# Fitting an antibody to a Bacillales methyltransferase

This site on a Bacillales methyltransferase mixes greasy and charged chemistry. Hydrophobic side chains from a helix and nearby strands lie among glutamates, lysines and an arginine. An antibody has to cover the former without leaving the latter cut off from water and short of partners.

Target sequence: MARKISLYVDVPAVGQTLNFLVPGSMKVGNIIDLIVKIIHEEFHGIQAKKRGLMLVDTKNKVILNKNFNCLELDIHDGSNLMLM

Starting antibody Fv: VH: DVQLQESGPGLVKPSQSLSLTCSVTGYSNSSDTYYSWIRQFPGNKLEWMGYINGGGGTNFNPSLKSRFSITRDTSKNQFFLKLNSVTTEDTATYYCTRFIIFLPSSLFWGQGTSVTVSS VL: DIQLTQTTSSLSASLGDRVTISCRASQDIYRYLNWYQQKPDGTVKLLIYYASNLKSGVPSRFTASGSGRDYSLAISNLEQEDIATYFCQQFDRYPYTFGGGTKLEIK

Predicted structure:
Amino acid sequence: MARKISLYVDVPAVGQTLNFLVPGSMKVGNIIDLIVKIIHEEFHGIQAKKRGLMLVDTKNKVILNKNFNCLELDIHDGSNLMLM
Amino acid sequence: DVQLQESGPGLVKPSQSLSLTCSVTGYSNSSDTYYSWIRQFPGNKLEWMGYINGGGGTNFNPSLKSRFSITRDTSKNQFFLKLNSVTTEDTATYYCTRFIIFLPSSLFWGQGTSVTVSS
Amino acid sequence: DIQLTQTTSSLSASLGDRVTISCRASQDIYRYLNWYQQKPDGTVKLLIYYASNLKSGVPSRFTASGSGRDYSLAISNLEQEDIATYFCQQFDRYPYTFGGGTKLEIK
């Protein structure tokens, strides 16, 4: 089983920071889609924006490129991100 | 919240098959969702028996060999345990669990159902 | 298969105490470890996931840490409701395995 990367993602639409374990090879765009899908499934009544979302590295204040994965962007275990 | 409830017979005779149902409420299903059976023997030892996921993929503990299977009825939000050729060593409390593989905080356990294998 | 050893099978402590429960894996499990609480009535709940993350709704007096093969759960300011058996479980590789449990009693 491939090792996953632990991400702490602040999701303002839910008002929480959630811990996701995702493959390091998963593109940021797919991570965003995954989080939106999980929010719709697990947090009933939440109206999440489905388009134009981005993941932001809150420590370095950088928008993550959707076409790259965490390994390529040097995003490591325990990184703090925001979905906005 | 997710709620899980096991149901089935509490007593099964040796050499017969054990069948249990886990009913899951509060959710939609996805391929990233994993539905598992765990049993606890007298003396508290816990054993992970295996899973079925939302895409129908399975993985079973080799200790159960070919005796064990899990199936799903997605229309009723249920999944099922079948354990063939039971012996008294299969006496245990059986729990079902559900979680999303990418969100480990989503893990919930059922209440557990006691099963005795006896003549 | 990965063995998880909880060397203390039972322990007794007083209200307000701090206790630590250990779990040692037979090989590196890379923090893929959960802690569960099983109440006397058989109810099981997730306390800690991925070695150190507190499940929502669990009191902050529960903490956990570890890496490699060595993991621990600490409970501070013990309360009556903490009477339970505590299990660690690895999810690094199949089959998933559990520790033998540590029963906590409040004297």

Every structure and binding outcome here is a computed prediction, with no assay behind it. Antibody residues carry HC (heavy chain) or LC (light chain), and unprefixed residues belong to the target. Numbering is sequential along each chain. Each variant is compared with the parent sequence, the best design so far.

## Variant 1

LC Tyr30Glu/LC Tyr50Lys, in CDR-L1 and CDR-L2, is predicted to diminish binding sharply. In the parent sequence, LC Tyr30 rests against Arg3, while LC Tyr50 covers Ser6 and Leu21 and hydrogen-bonds to Asp77. The new charges look complementary but probably cannot stand in for the rings. The variant cannot be placed reliably, so its contacts are unknown.

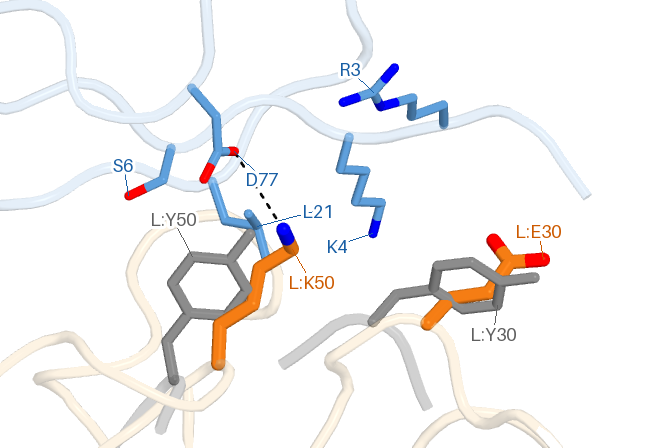
LC Tyr30Glu/LC Tyr50Lys near target Arg3, Leu21 and Asp77, with old side chains gray, new ones orange and target residues blue. Dashes in these pictures mark polar contacts in a single prediction; the discussion ignores those that don't recur across predictions.

## Variant 2

HC Asp32Tyr/LC Asn53Ile is predicted to boost binding and becomes the parent sequence. In CDR-H1, a salt bridge to Lys37 gives way to a ring lying against helix residues Leu34 and Ile38. In CDR-L2, isoleucine loses the hydrogen bond to Tyr8 and only grazes the strands. Covering the helix's hydrophobic face plausibly outweighs the polar losses, though neither replacement is tested alone.

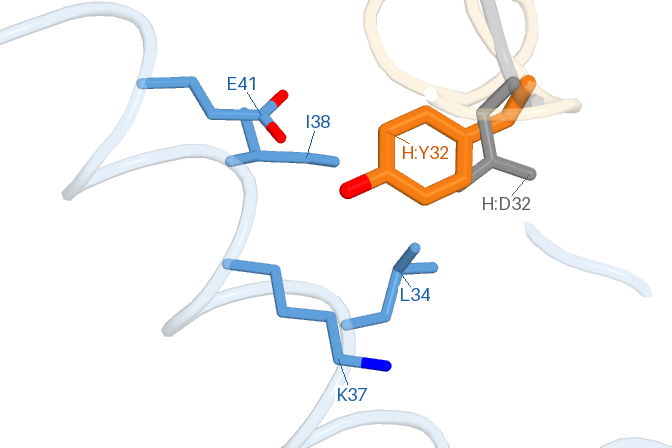
HC Asp32Tyr beside target Leu34, Lys37, Ile38 and Glu41.

## Variant 3

With HC Ser28Leu/HC Arg98Lys, predicted binding diminishes. Leucine in CDR-H1 cannot make serine's hydrogen bond to Glu41 and finds no lasting contact. Lysine in CDR-H3 preserves the salt bridge to Glu42, making the missing hydroxyl the more visible cost.

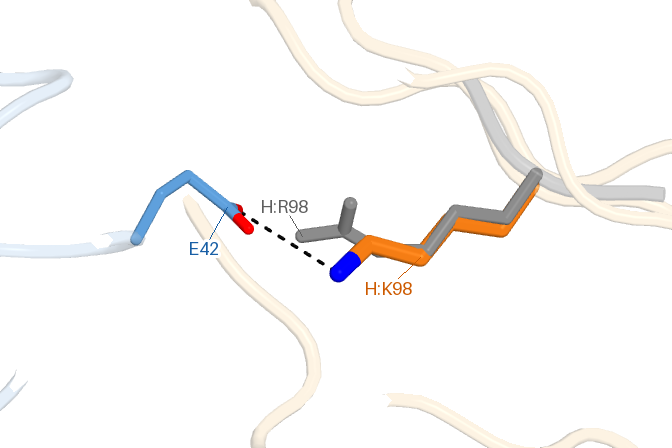
HC Arg98Lys with target Glu42.

## Variant 4

HC Leu103Phe/LC Tyr32Ser boosts predicted binding, and both replacements carry forward. The larger CDR-H3 side chain keeps its contact with Phe20 and also reaches Ile38, spanning strand and helix. Serine in CDR-L1 gives up contacts with Arg3, Leu21 and the Lys4 backbone, so fuller hydrophobic packing may be paying for a loss elsewhere.

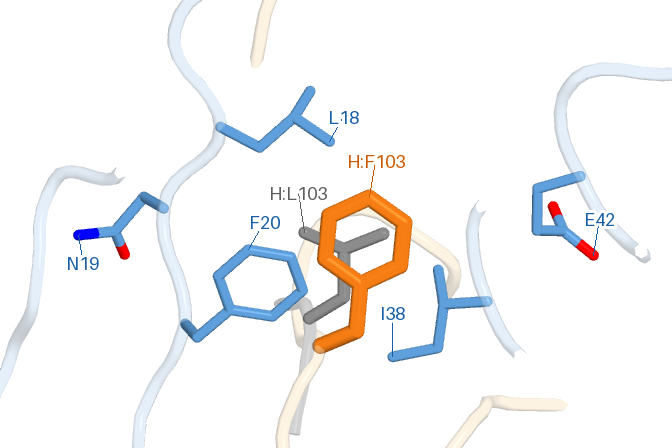
HC Leu103Phe among target Leu18, Phe20 and Ile38.

## Variant 5

HC Ile100Asn/LC Ser32Tyr leaves predicted binding about level and is not kept. Asparagine in CDR-H3 stays against Ile38 but loses isoleucine's contact with Glu42. The restored tyrosine regains Arg3 and its hydrogen bond to the Lys4 backbone. Gains and losses may cancel.

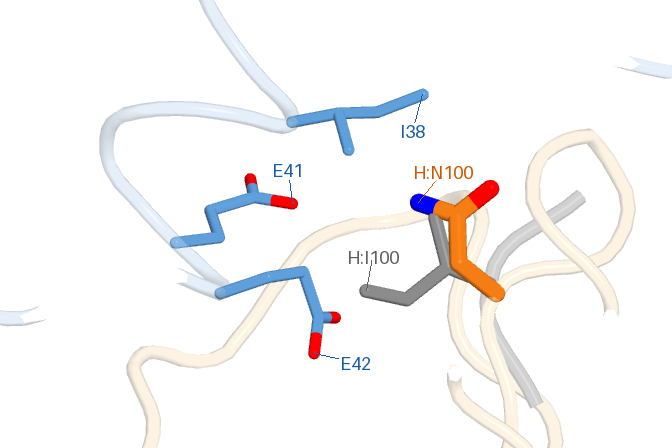
HC Ile100Asn near target Ile38, Glu41 and Glu42.

## Variant 6

The pair HC Thr33Ile/HC Phe103Leu is predicted to diminish binding. The CDR-H1 isoleucine merely brushes Glu41, where threonine has no stable contact. Leucine retains Phe20 but no longer reaches Ile38, supporting the idea that this space suits an aromatic ring.

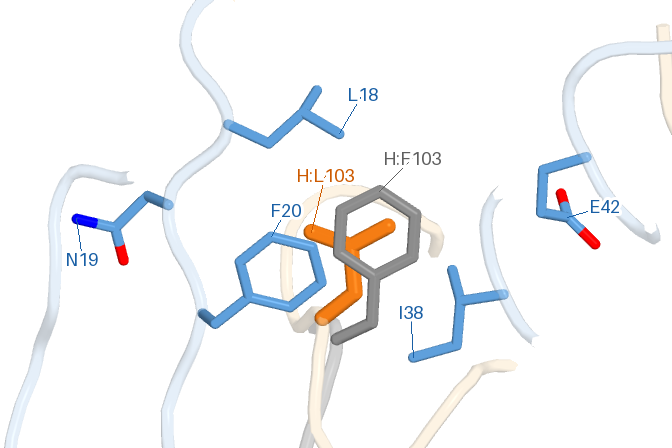
HC Phe103Leu with target Phe20 and Ile38.

## Variant 7

Predicted binding holds roughly steady with HC Tyr27Gly/HC Phe103Tyr, so the parent sequence stays. HC Tyr27 in CDR-H1 has no persistent contact to lose at this stage, and glycine only skims Glu41 and Glu42. HC Tyr103 meets Phe20 and Ile38 as phenylalanine does, suggesting that the added hydroxyl is tolerated.

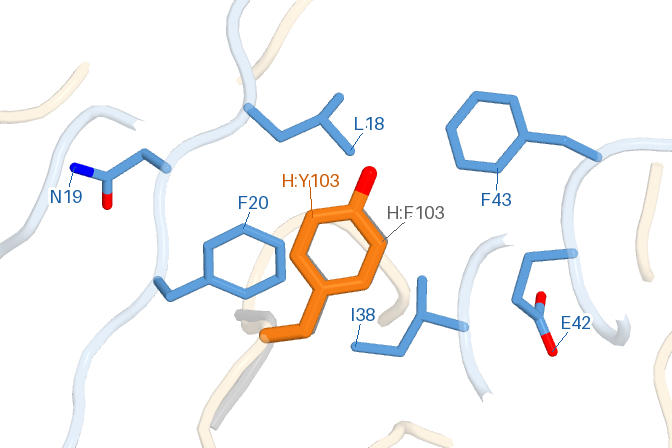
HC Phe103Tyr among target Phe20, Ile38 and Phe43.

## Variant 8

LC Ile53Val/LC Asp92Arg is predicted to diminish binding greatly. Valine grazes the same strand residues as isoleucine. In CDR-L3, aspartate lightly touches Arg3, whereas arginine brushes Met1 and Ala2. Such faint contacts explain little, but added positive charge near Arg3 and Lys4 could be repulsive.

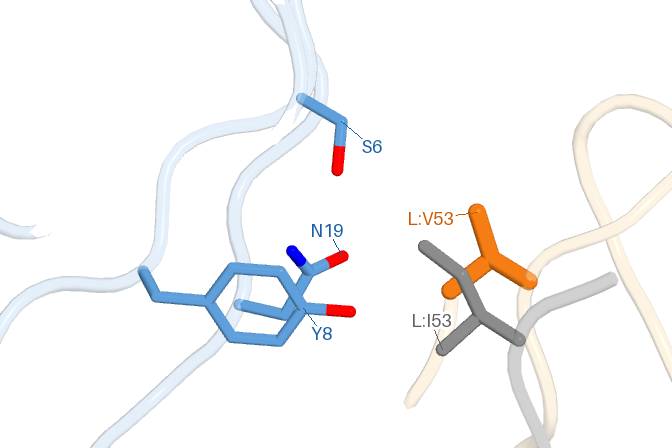
LC Ile53Val beside target Ser6, Tyr8 and Asn19.

## Variant 9

HC Ile100Asn/LC Phe91Met is predicted to boost binding and is adopted. Asparagine again touches Ile38, while methionine in CDR-L3 surrenders phenylalanine's contacts with Lys4 and Leu21. Meanwhile, HC Phe103 extends its reach to Leu18, Glu42 and Phe43, so the benefit may come from that ring settling more fully. The same asparagine appears in variant 5 without a net gain, so context seems to matter.

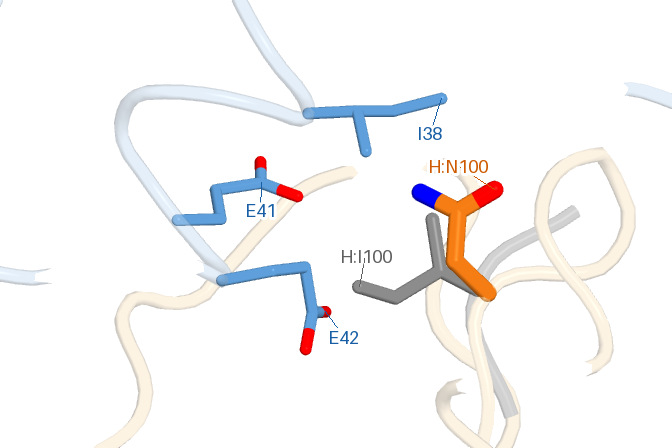
HC Ile100Asn alongside target Ile38, Glu41 and Glu42.

## Variant 10

Combining HC Thr33Ile/LC Ser32Tyr boosts predicted binding, giving a new parent sequence. Unlike serine, LC Tyr32 lies against Arg3 and hydrogen-bonds to the Lys4 backbone. HC Ile33 only skims Glu41 and Glu42, but neighboring HC Tyr32 gains contact with Ile38 and a hydrogen bond to Glu41. Both replacements appear earlier in discarded pairs, where their partners or background may have masked a benefit.

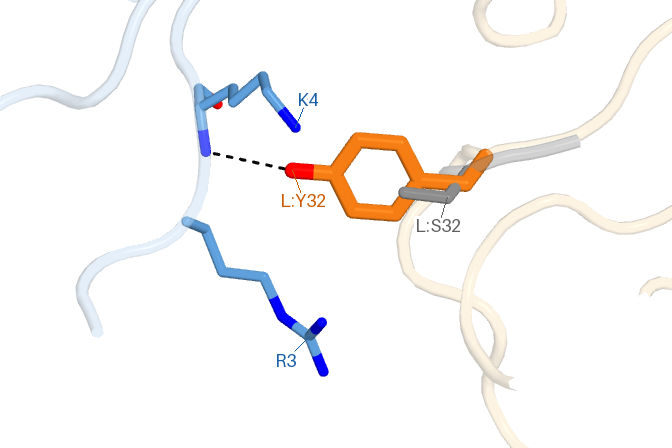
LC Ser32Tyr with target Arg3 and Lys4.

## Variant 11

For HC Ser28Arg/LC Tyr32Glu, the prediction is diminished binding. Arginine trades serine's hydrogen bond to Glu41 for one to His40. Glutamate forms a salt bridge with Lys4 but loses tyrosine's backbone bond and Arg3 contact. A charge pair competing with water may be poor compensation for that ring.

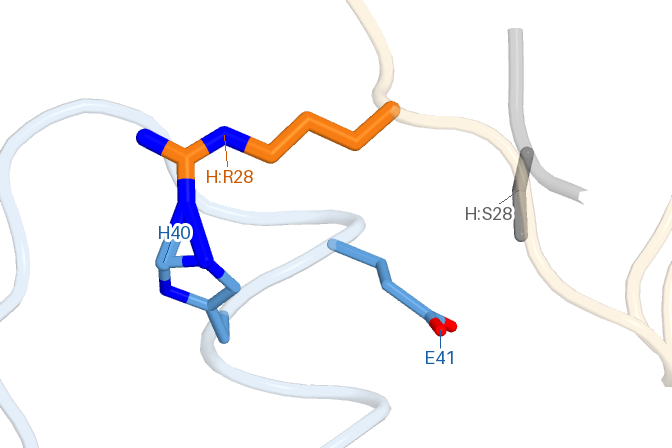
HC Ser28Arg near target His40 and Glu41, with the old binder overlaid on the new pose.

## Variant 12

HC Asn100Ser/HC Phe103Met, both in CDR-H3, diminishes predicted binding steeply. HC Asn100 now hydrogen-bonds to Glu42 in the parent sequence, and the shorter serine loses that link. Methionine keeps Phe20, Ile38 and Glu42 but misses Leu18 and Phe43, probably because a flexible chain covers less than a broad ring. Either loss could contribute.

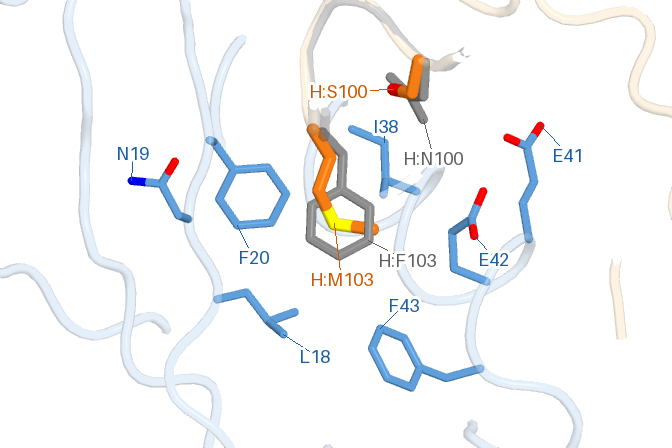
HC Asn100Ser/HC Phe103Met among target Leu18, Phe20, Ile38, Glu42 and Phe43.

## Variant 13

HC Tyr32Pro/LC Tyr30Val is predicted to diminish binding. HC Tyr32 lies along the helix from Leu34 to Glu41, and LC Tyr30 leans on Arg3. Neither smaller residue maintains a contact. Hydrogen bonds from HC Asn100 and HC Ser106 to Glu42 also vanish, hinting that the disturbance spreads into CDR-H3.

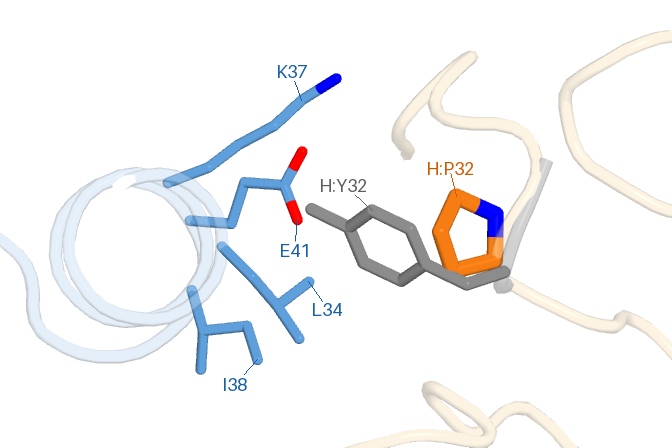
HC Tyr32Pro beside target Leu34, Lys37, Ile38 and Glu41.

## Variant 14

With HC Ser30Arg/HC Pro104Tyr, binding is expected to diminish. The CDR-H1 serine hydrogen-bonds to both Lys37 and Glu41, whereas arginine pairs with Glu41 but brings positive charge close to Lys37. In CDR-H3, tyrosine touches Leu21 just as proline does. Repulsion or crowding may explain why HC Tyr32 also loses some helix contact.

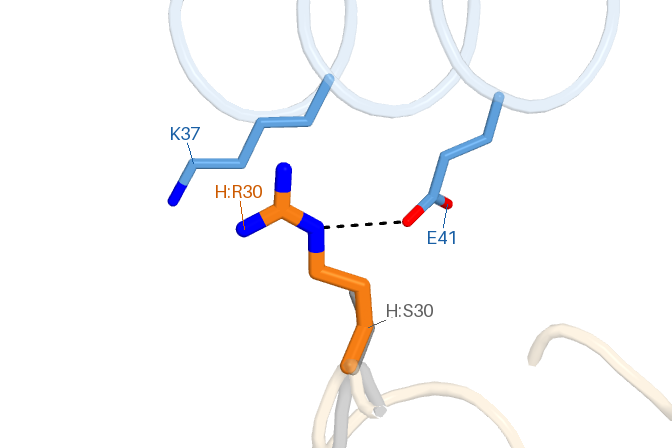
HC Ser30Arg with target Lys37 and Glu41.

## Variant 15

HC Tyr32His/HC Phe102Tyr leaves predicted binding essentially unchanged and is not adopted. Histidine keeps the Lys37 contact and Glu41 hydrogen bond but loses Leu34 and Ile38. In CDR-H3, tyrosine reproduces phenylalanine's contacts with Lys4, Pro23 and Leu34, along with its backbone hydrogen bond to Leu21.

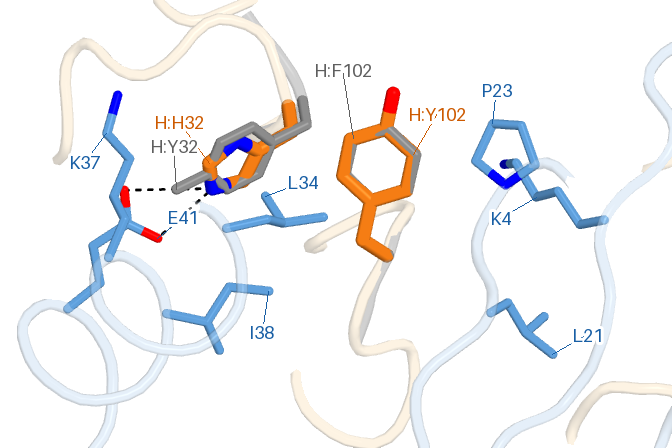
HC Tyr32His/HC Phe102Tyr near target Lys4, Leu21, Pro23, Leu34, Lys37 and Glu41.

## What this target wants

Variant 10 is the best design, with predicted binding far above the start. It carries HC Asp32Tyr/HC Thr33Ile/HC Ile100Asn/HC Leu103Phe and LC Asn53Ile/LC Phe91Met, with LC Tyr32 restored.

Final sequence: VH: DVQLQESGPGLVKPSQSLSLTCSVTGYSNSSYIYYSWIRQFPGNKLEWMGYINGGGGTNFNPSLKSRFSITRDTSKNQFFLKLNSVTTEDTATYYCTRFNIFFPSSLFWGQGTSVTVSS VL: DIQLTQTTSSLSASLGDRVTISCRASQDIYRYLNWYQQKPDGTVKLLIYYASILKSGVPSRFTASGSGRDYSLAISNLEQEDIATYFCQQMDRYPYTFGGGTKLEIK

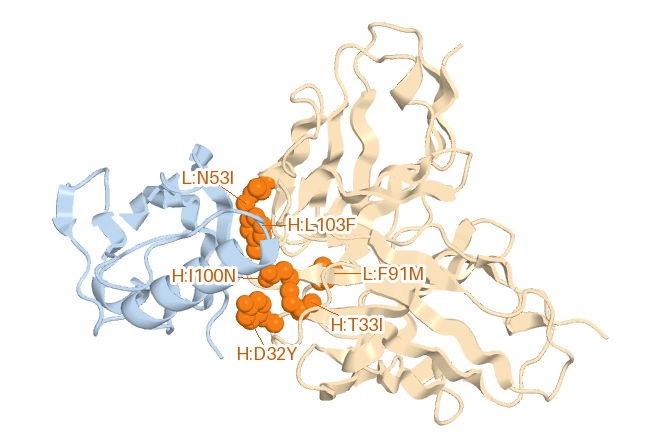
The final complex, with the target pale blue, the binder pale orange and side chains that differ from the start as orange spheres.

The predictions favor an aromatic center: phenylalanine or tyrosine at HC 102, beside Pro23 and Leu34, and at HC 103, between Phe20 and Ile38. HC 32 suits a ring that can hydrogen-bond to Glu41. Tyrosines at LC 30, LC 32 and LC 50 cover Arg3 and the adjoining strands.

Along the charged helix, the favored partners are small hydroxyls at HC 28 and HC 30, a positive charge at HC 98 and, in the final setting, asparagine at HC 100.

Because the replacements come in pairs, individual blame remains uncertain. Still, the predictions argue against nonaromatic residues at HC 103, bulky substitutes for those CDR-H1 serines, arginine at LC 92, and trading well-seated tyrosines for charges that merely look complementary.